The target is a PTS EIIB type-3 domain-containing protein, with this sequence: MKNILLCCAAGMSTSMLVSRMQKYAADQAIDVEINAISINELDSHLANIDCCLLGPQVKYKLAEVQQKLAPLNIPVAVIDIRDYGMMRGDKVLESALAM

The starting binder is this nanobody, numbered sequentially along its chain: EVQLVESGGGLVKPGGSLRLSCAASGFTFSTYAMAWFRQAPGKEREFVSAIRRSGSTRYVDSVKGRFTISRDNAKNSLYLQMNSLRAEDTAVYYCAAENFGKGAGGIKTYWGQGTLVTVSS

Here is the predicted structure of the unmutated complex.
């Protein structure tokens, strides 16, 4: 089971994108847990994650997050802005699985 | 009520060893990932080590080979064996419990009050 964490800008909700990722995973019998937090909370939630996806609005933090998570061997990527805007849970999940 | 109580901190010379313990109550210990974090004076709290409910472990690179995390689910206890201690290991060490995506609507992390470790000549 892969634990996938999405990080968004403070005050942003990604609940619909997470729901669509969860639906796609269930439809494809993919064994994952998917959660989202504000990026400001990332440092408090490092015990369980296997990969980290950044919302486009926090793309500017990519290098900082990569440096923080590299010692933990946790890969980090930015969600494609089109997939984010169109709520493409299938594409976002497949991207996380390739990490 | 969730409680995490750390113990075992103290003063130790460089090269020495110390074993930290964390007693947990108020939740189903075996279903949580458990972790140690530390905070040195004037610095942000940083990840040290974690152990998932599966027993899988993770360490920050700076402690690999020196620190060993373990858990005893029968005793609701988390441990950190710290060997070959260095001055830079001086910090308050915090026990944390995290349940990724299960139950209470997403990630939830509980924290202990901390135990001080001082590594000094």
């Amino acid at each position: 089971m892969k634990n996938i964490l999405l990080c968004c800008a403070a005050g942003m909700s990604t609940s619909m994108l997470v729901s669509r990722m969860q639906k796609y995973a269930a439809d494809q019998a993919i064994d994952v847990e998917i959660n989202a937090i504000s990026i400001n909370e990332l440092d408090s939630h490092l015990a369980n994650i296997d990969c980290c996806l950044l919302g486009p609005q926090v793309k500017y933090k990519l290098a900082e997050v990569q440096q923080k998570l590299a010692p933990l061997n946790i890969p980090v990527a930015v969600i494609d802005i089109r997939d984010y805007g169109m709520m493409r849970g299938d594409k976002v999940l497949e991207s996380a699985l390739a990490m | 009520e969730v409680q995490l109580v750390e113990s075992g901190g103290g003063l130790v010379k460089p090269g020495g060893s110390l074993r930290l313990s964390c007693a947990a109550s108020g939740f189903t210990f075996s279903t949580y990932a458990m972790a140690w974090f530390r905070q040195a004076p004037g610095k942000e709290r940083e990840f040290v080590s974690a152990i998932r409910r599966s027993g899988s472990t993770r360490y920050v690179d700076s402690v690999k080979g020196r620190f060993t995390i373990s858990r005893d689910n029968a005793k609701n206890s988390l441990y950190l064996q710290m060997n070959s201690l260095r001055a830079e290991d001086t910090a308050v060490y915090y026990c944390a419990a995290e349940n990724f995506g299960k139950g209470a609507g997403g990630i939830k992390t509980y924290w202990g009050q901390g135990t001080l470790v001082t590594v000094s000549s």

Every structure and change in binding described here is predicted by computation, not measured.

The binder's Arg58, in CDR2, hydrogen-bonds to the backbone of target Ile49 and Leu72 and rests against Ile74. Hypothetically, would the replacement R58E make binding worse or better?

Prediction: Far worse. The variant has no reliable bound structure, so the starting sequence remains the working design. Arginine can donate hydrogen bonds to backbone carbonyls and glutamate cannot, which probably accounts for the loss.

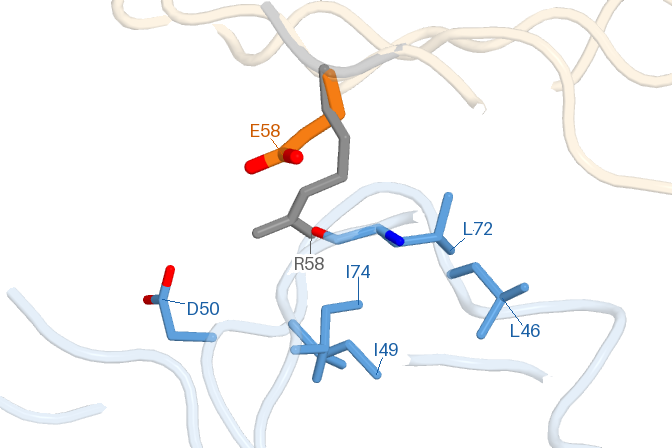
R58E laid onto the earlier design's pose, with the old side chain gray, the new one orange, and target residues including Ile49, Leu72 and Ile74 blue. Throughout, dashed lines are the polar contacts of just the one model drawn; the text counts only contacts that most of the models share.

Binder Ala50, in CDR2, touches target Ala47, while Phe100, in CDR3, lies against target Asn3, Glu33, Asn35, Asn48 and Ile49. How does predicted affinity change with A50I and F100Y together?

Prediction: It falls sharply, and neither replacement is kept. The binder cannot be placed with confidence. Isoleucine may crowd a tight spot, or tyrosine's hydroxyl may be awkward to bury, but their effects cannot be separated.

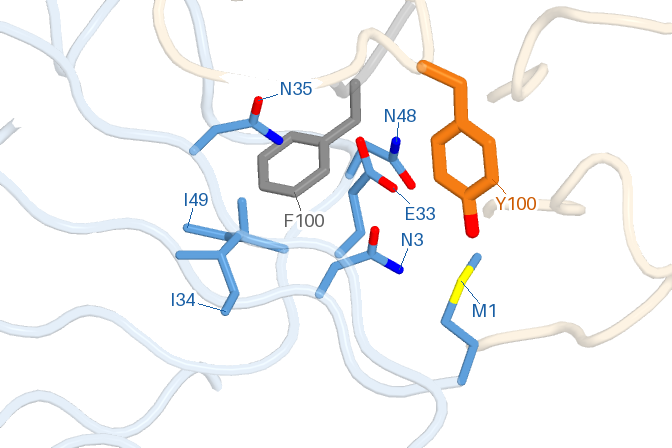
F100Y with target residues including Asn3, Glu33, Asn35 and Asn48.

Binder Glu98, in CDR3, contacts target His45 and Ala47 and hydrogen-bonds to the latter's backbone. Would the E98G variant outcompete the working design for the target?

Prediction: No, it would be expected to lose badly, and Glu98 stays. No dependable complex emerges. Glycine removes the whole side chain and may also loosen the base of CDR3.

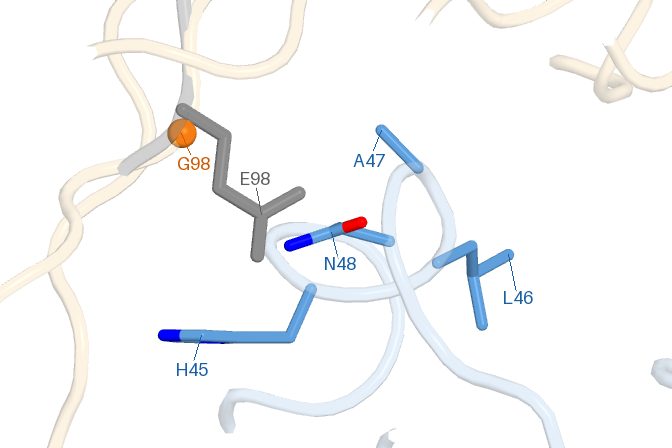
E98G with target His45, Leu46, Ala47 and Asn48.

Binder Phe100 sits among target Asn3, Glu33, Asn35, Asn48 and Ile49, while its CDR3 neighbor Lys102 has no lasting target contact. True or false: F100W with K102R would favor predicted binding.

Prediction: True, and both replacements enter the working design. Trp100 keeps the old contacts and also reaches target Ile4 and Leu5, whereas Arg102 only grazes target Glu33. The larger ring plausibly covers more hydrophobic surface, though this variant alone cannot divide the credit.

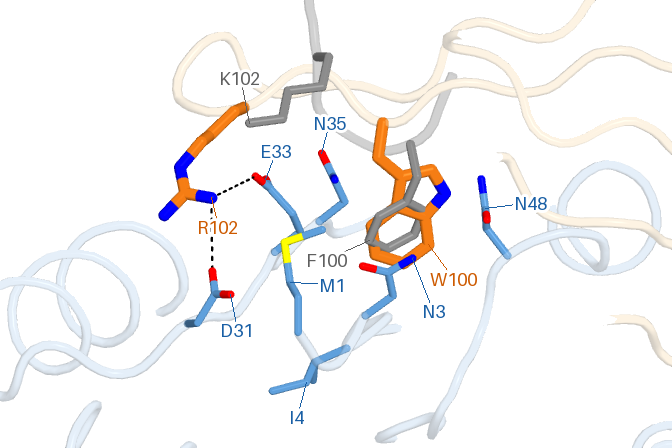
F100W and K102R with target residues including Asn3, Ile4, Glu33 and Asn35.

Binder Arg52, in CDR2, forms a salt bridge with target Asp50, leans on Asn48, and hydrogen-bonds to the backbone of Asn48 and Ile49. Would R52N make modelled binding worse or better?

Prediction: Far worse, so Arg52 stays. The variant finds no convincing position on the target. Asparagine is uncharged and probably too short to maintain this polar network.

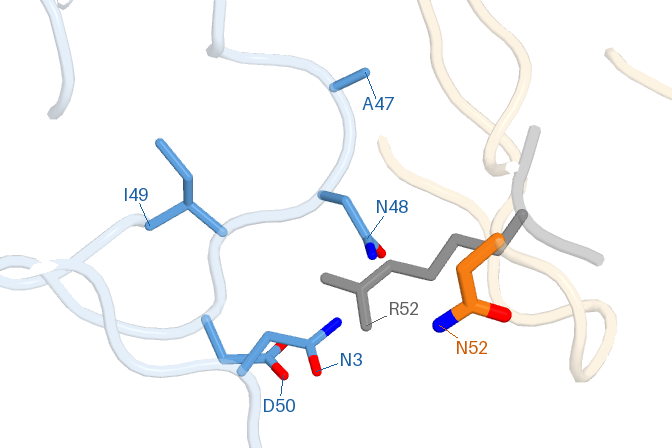
R52N with target residues including Asn48, Ile49 and Asp50.

Binder Arg58 now rests against target Leu72 and Ile74 while bonding to the backbone of Ile49 and Leu72. What change in predicted affinity results from R58M?

Prediction: It drops steeply, and the replacement is discarded. The bound arrangement is uncertain. Methionine is long and flexible like arginine but lacks its hydrogen-bond donors, suggesting that shape alone is insufficient here.

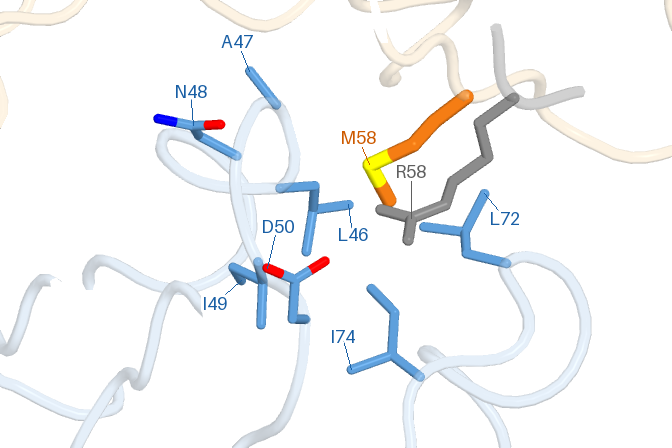
R58M with target residues including Ile49, Leu72 and Ile74.

R58L puts a branched hydrophobic side chain in place of the same binder arginine, beside target Ile49, Leu72 and Ile74. Would this variant outcompete the working design?

Prediction: No, it is expected to lose, and Arg58 remains. Leu58 touches target Pro71 and Leu72 but makes no backbone hydrogen bonds. Elsewhere some hydrogen bonds rearrange, and binder Phe37 and Val60 lose contact with target Leu46 and Leu72, respectively. Hydrophobic contact apparently cannot make up for arginine's bonds.

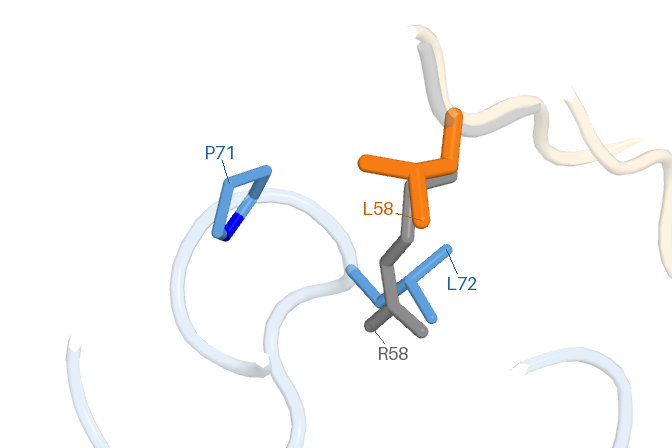
R58L with target Pro71 and Leu72, the old binder laid onto the new pose.

Binder Ala104, in CDR3, makes no consistent contact with the target. True or false: A104G would favor predicted binding.

Prediction: True, and A104G is carried forward. Gly104 lightly brushes target Val18, Gln22, Ile34 and Asn35. Such faint contacts explain little, but a small residue that suits turns may help the loop settle against the target.

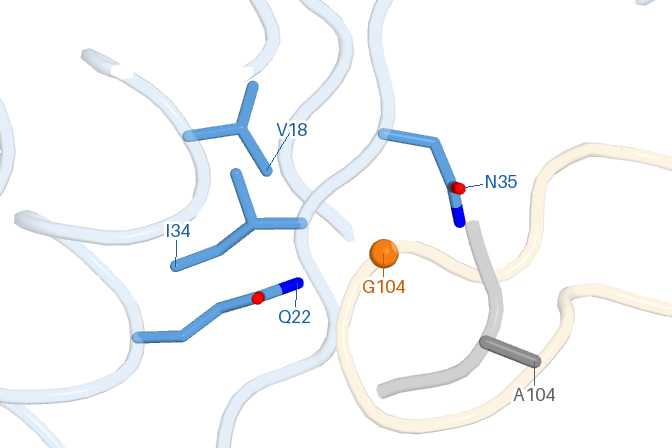
A104G with target Val18, Gln22, Ile34 and Asn35, the old binder laid onto the new pose.

In the working design, binder Thr109, in CDR3, only skims target His45. Hypothetically, would T109Q make binding worse or better?

Prediction: Far better, and this variant becomes the working design. Gln109 hydrogen-bonds to the backbone of target Ser44 and lies against His45. Its greater length probably brings a polar group within comfortable reach of that backbone.

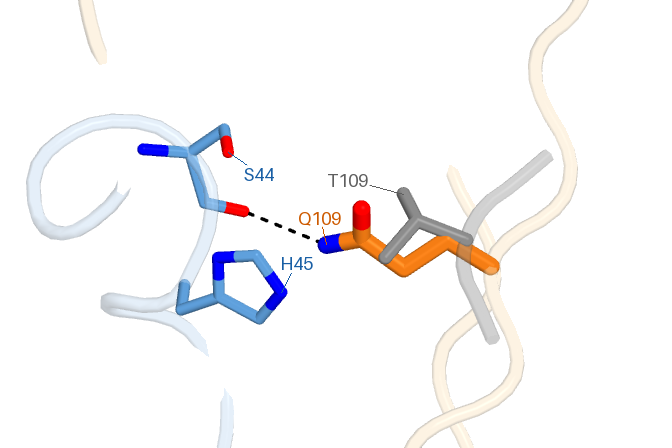
T109Q with target Ser44 and His45.

Binder Arg102 makes only glancing contact with target Glu33. How does predicted affinity respond to R102G?

Prediction: It holds about steady, and Arg102 is retained. Gly102 still grazes Glu33, although binder Trp100 loses contact with target Ile34 and Ile49, and binder Gly103 loses its backbone hydrogen bond to Glu33. The arginine seems dispensable, which points to Trp100 as the likelier source of their earlier joint gain.

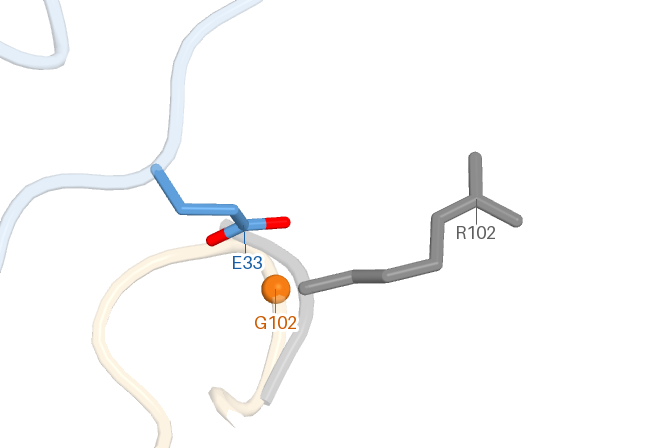
R102G with target Glu33.

In the binder's CDR3, Gly101 brushes target Glu33, and the backbone of Gly104 now hydrogen-bonds to that residue. Would a variant with G101L and G104S outcompete the working design?

Prediction: Plausibly not; they look evenly matched, and both glycines stay. Leu101 scarcely contacts Glu33, and Ser104 only skims target Gln22. The backbone bonds from binder position 104 to Glu33 and from Gly106 to target Asn35 disappear, while binder Gly103 gains one to Gln22, perhaps in partial compensation.

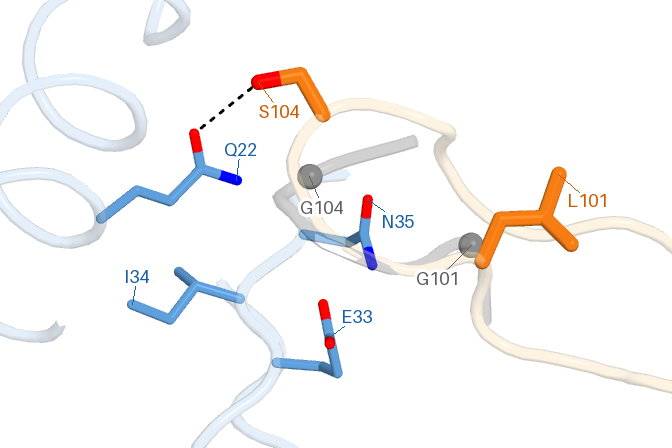
G101L and G104S with target Gln22, Glu33, Ile34 and Asn35.

Binder Arg52 now lies against target Asn48, bonds to its backbone and side chain, and pairs with Asp50. True or false: with Gly104 and Gln109 in place, R52N would favor predicted binding.

Prediction: False; it would strongly disfavor it, and Arg52 stays. Asn52 has no persistent target contact. Binder Arg102 settles against target Glu33, but Trp100 loses target Ile34 and Ile49. The gains in CDR3 apparently cannot cover for the missing salt bridge and hydrogen bonds.

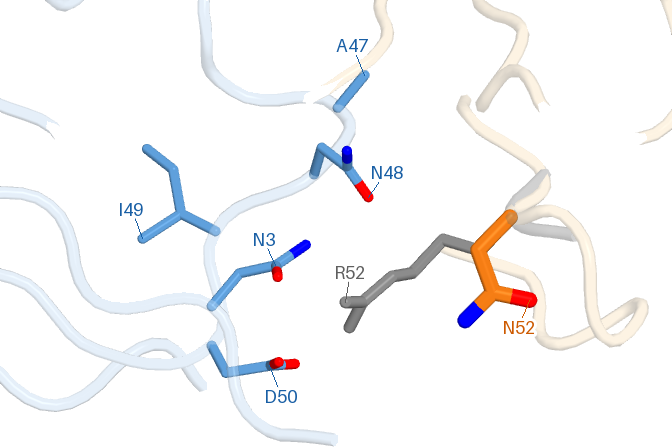
R52N with target residues including Ala47, Asn48 and Asp50.

Binder Arg52 engages target Asn48 and Asp50, while Gly101 just reaches target Glu33. Would R52N combined with G101L make modelled binding worse or better?

Prediction: Worse, and neither is adopted. Asn52 again lacks a steady partner, and Leu101 only grazes Glu33. Binder Glu98 gains contact with target His45 as Gln109 loses it, and binder Gly106 loses its bond to target Asn35. Losing Arg52 is the likely cause, but the contacts do not explain why the penalty is milder than for R52N alone.

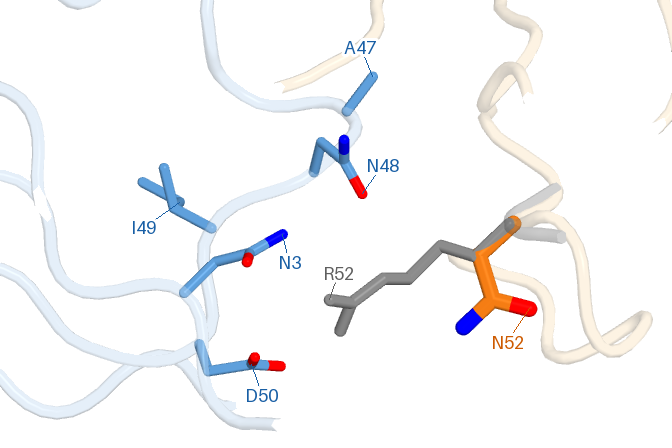
R52N with target residues including Asn3, Asn48 and Asp50.

Binder Tyr59, in CDR2, has marginal contact with target Leu72. What does Y59F do to predicted affinity?

Prediction: It stays about the same, and Tyr59 is kept. Phe59 touches Leu72 just as lightly, so the hydroxyl appears to contribute little.

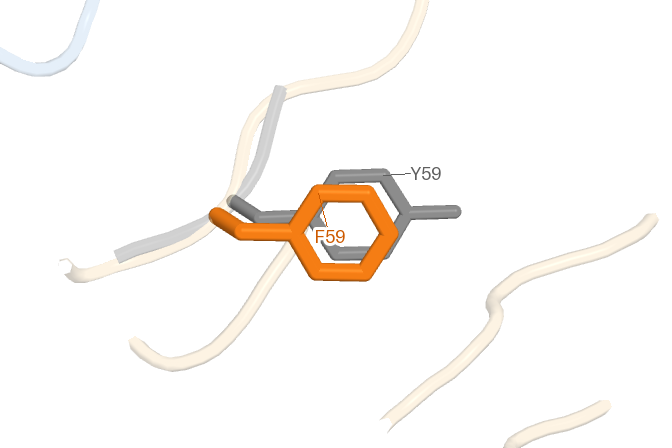
Y59F, with no target residue near enough to be drawn.

Binder Gly104 bonds through its backbone to target Glu33, and Ile107, also in CDR3, rests on target Asn35 and His45. Would a variant with G104L and I107T outcompete the working design?

Prediction: No, it is expected to lose by a wide margin, and both are dropped. Leu104 contacts target Ser15 and has no bond to Glu33. Thr107 touches and hydrogen-bonds to His45 but gives up Asn35. Distant contacts shift too: binder Asp61 gains a backbone bond with target Pro71, while binder Ala33 and Phe37 part from target Asn48 and Ser44. Bulk at 104, reduced hydrophobic surface at 107, or both may reseat the binder.

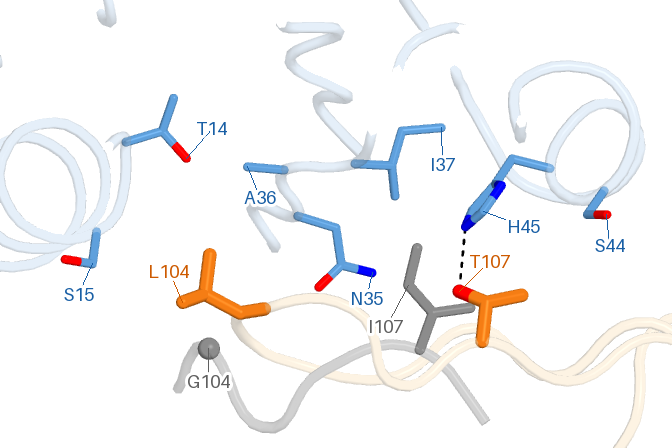
G104L and I107T with target residues including Ser15, Asn35 and His45.

Binder Gly101 is only faintly in touch with target Glu33. True or false: G101Y would favor predicted binding.

Prediction: False; it would be essentially unaffected, and Gly101 remains. Tyr101 makes the same faint contact, so its ring probably points away from the target.

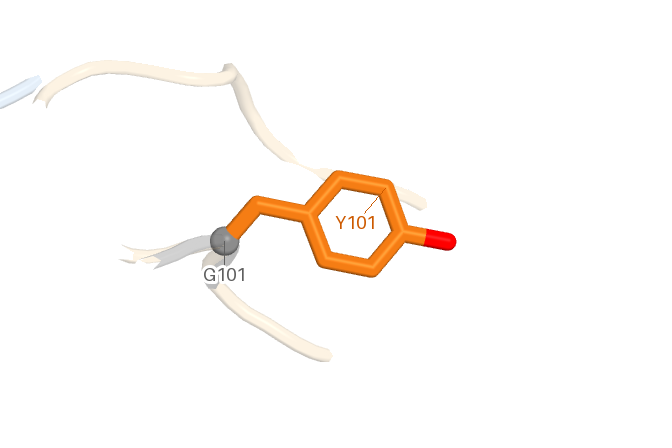
G101Y, with no target residue close enough to appear.

Binder Arg58 now hydrogen-bonds to the backbone of target Leu46 and Ile49 and lies against Ile74. Hypothetically, would R58E make the present working design worse or better at binding?

Prediction: Far worse, and Arg58 stays. Glu58 merely rests on target Leu72. Binder Arg52 trades its bonds to target Asn48 for one to the Ile49 backbone, binder Trp100 loses Ile49, and binder Glu98 gains a bond to target His45. As with methionine and leucine, the likely problem is the lack of a side-chain donor for the target's carbonyls.

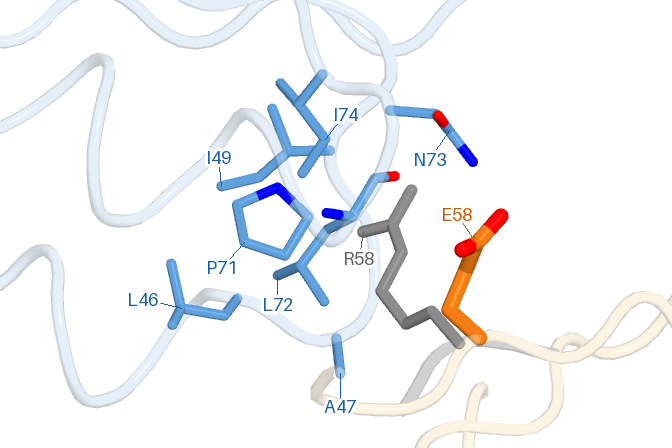
R58E with target residues including Leu46, Ile49, Leu72 and Ile74.

Binder Arg102 lightly touches target Glu33. What change in predicted affinity follows from R102H?

Prediction: It holds roughly level, and Arg102 is kept. His102 forms a hydrogen bond to Glu33, but a bond at the rim of an interface may gain little over bonds to water.

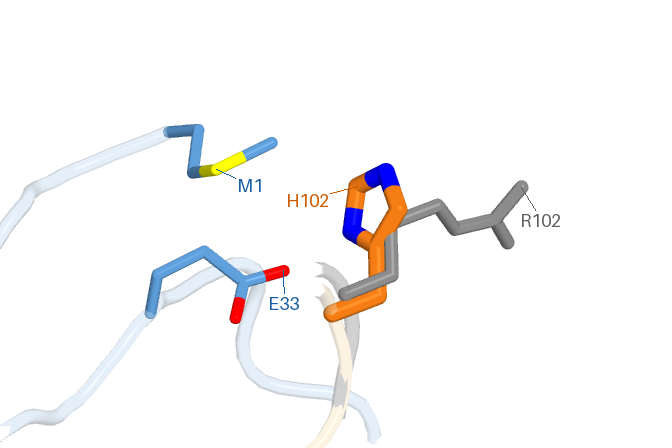
R102H with target Met1 and Glu33.

The best design overall carries F100W, K102R, A104G and T109Q. Its interface is modelled with confidence, and it is predicted to bind far better than the starting nanobody.

Its sequence is: EVQLVESGGGLVKPGGSLRLSCAASGFTFSTYAMAWFRQAPGKEREFVSAIRRSGSTRYVDSVKGRFTISRDNAKNSLYLQMNSLRAEDTAVYYCAAENWGRGGGGIKQYWGQGTLVTVSS

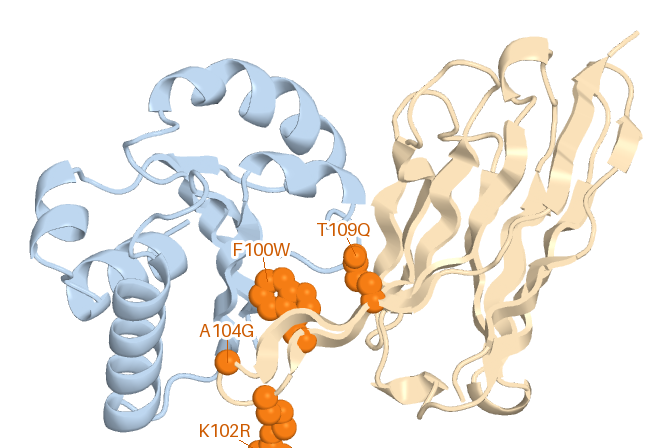
The final complex, with the target pale blue, the binder pale orange, and side chains that differ from the start as orange spheres.

Against this target, the predictions favor long side chains that donate hydrogen bonds to the stretch from Ser44 to Asp50, especially its backbone. Binder Arg52 holds target Asn48 and Asp50, Arg58 reaches the backbone of target Leu46 and Ile49, and Gln109 reaches that of target Ser44. They also favor a large aromatic, tryptophan, at binder position 100, spread across the target's strands at Asn3 to Leu5 and Glu33 to Asn35. A small residue at binder position 104, with glycine the best supported, appears to help CDR3 lie along those strands.

Binder positions 59, 101 and 102 tolerate the replacements tried but offer no predicted gain over the working design. The predictions argue against trading Arg52 for a short neutral residue, making position 58 acidic or hydrophobic, or reducing Glu98 to glycine. They also disfavor A50I with F100Y and G104L with I107T, so keeping the binder's small Ala50 and hydrophobic Ile107 is the cautious choice, though neither was replaced alone.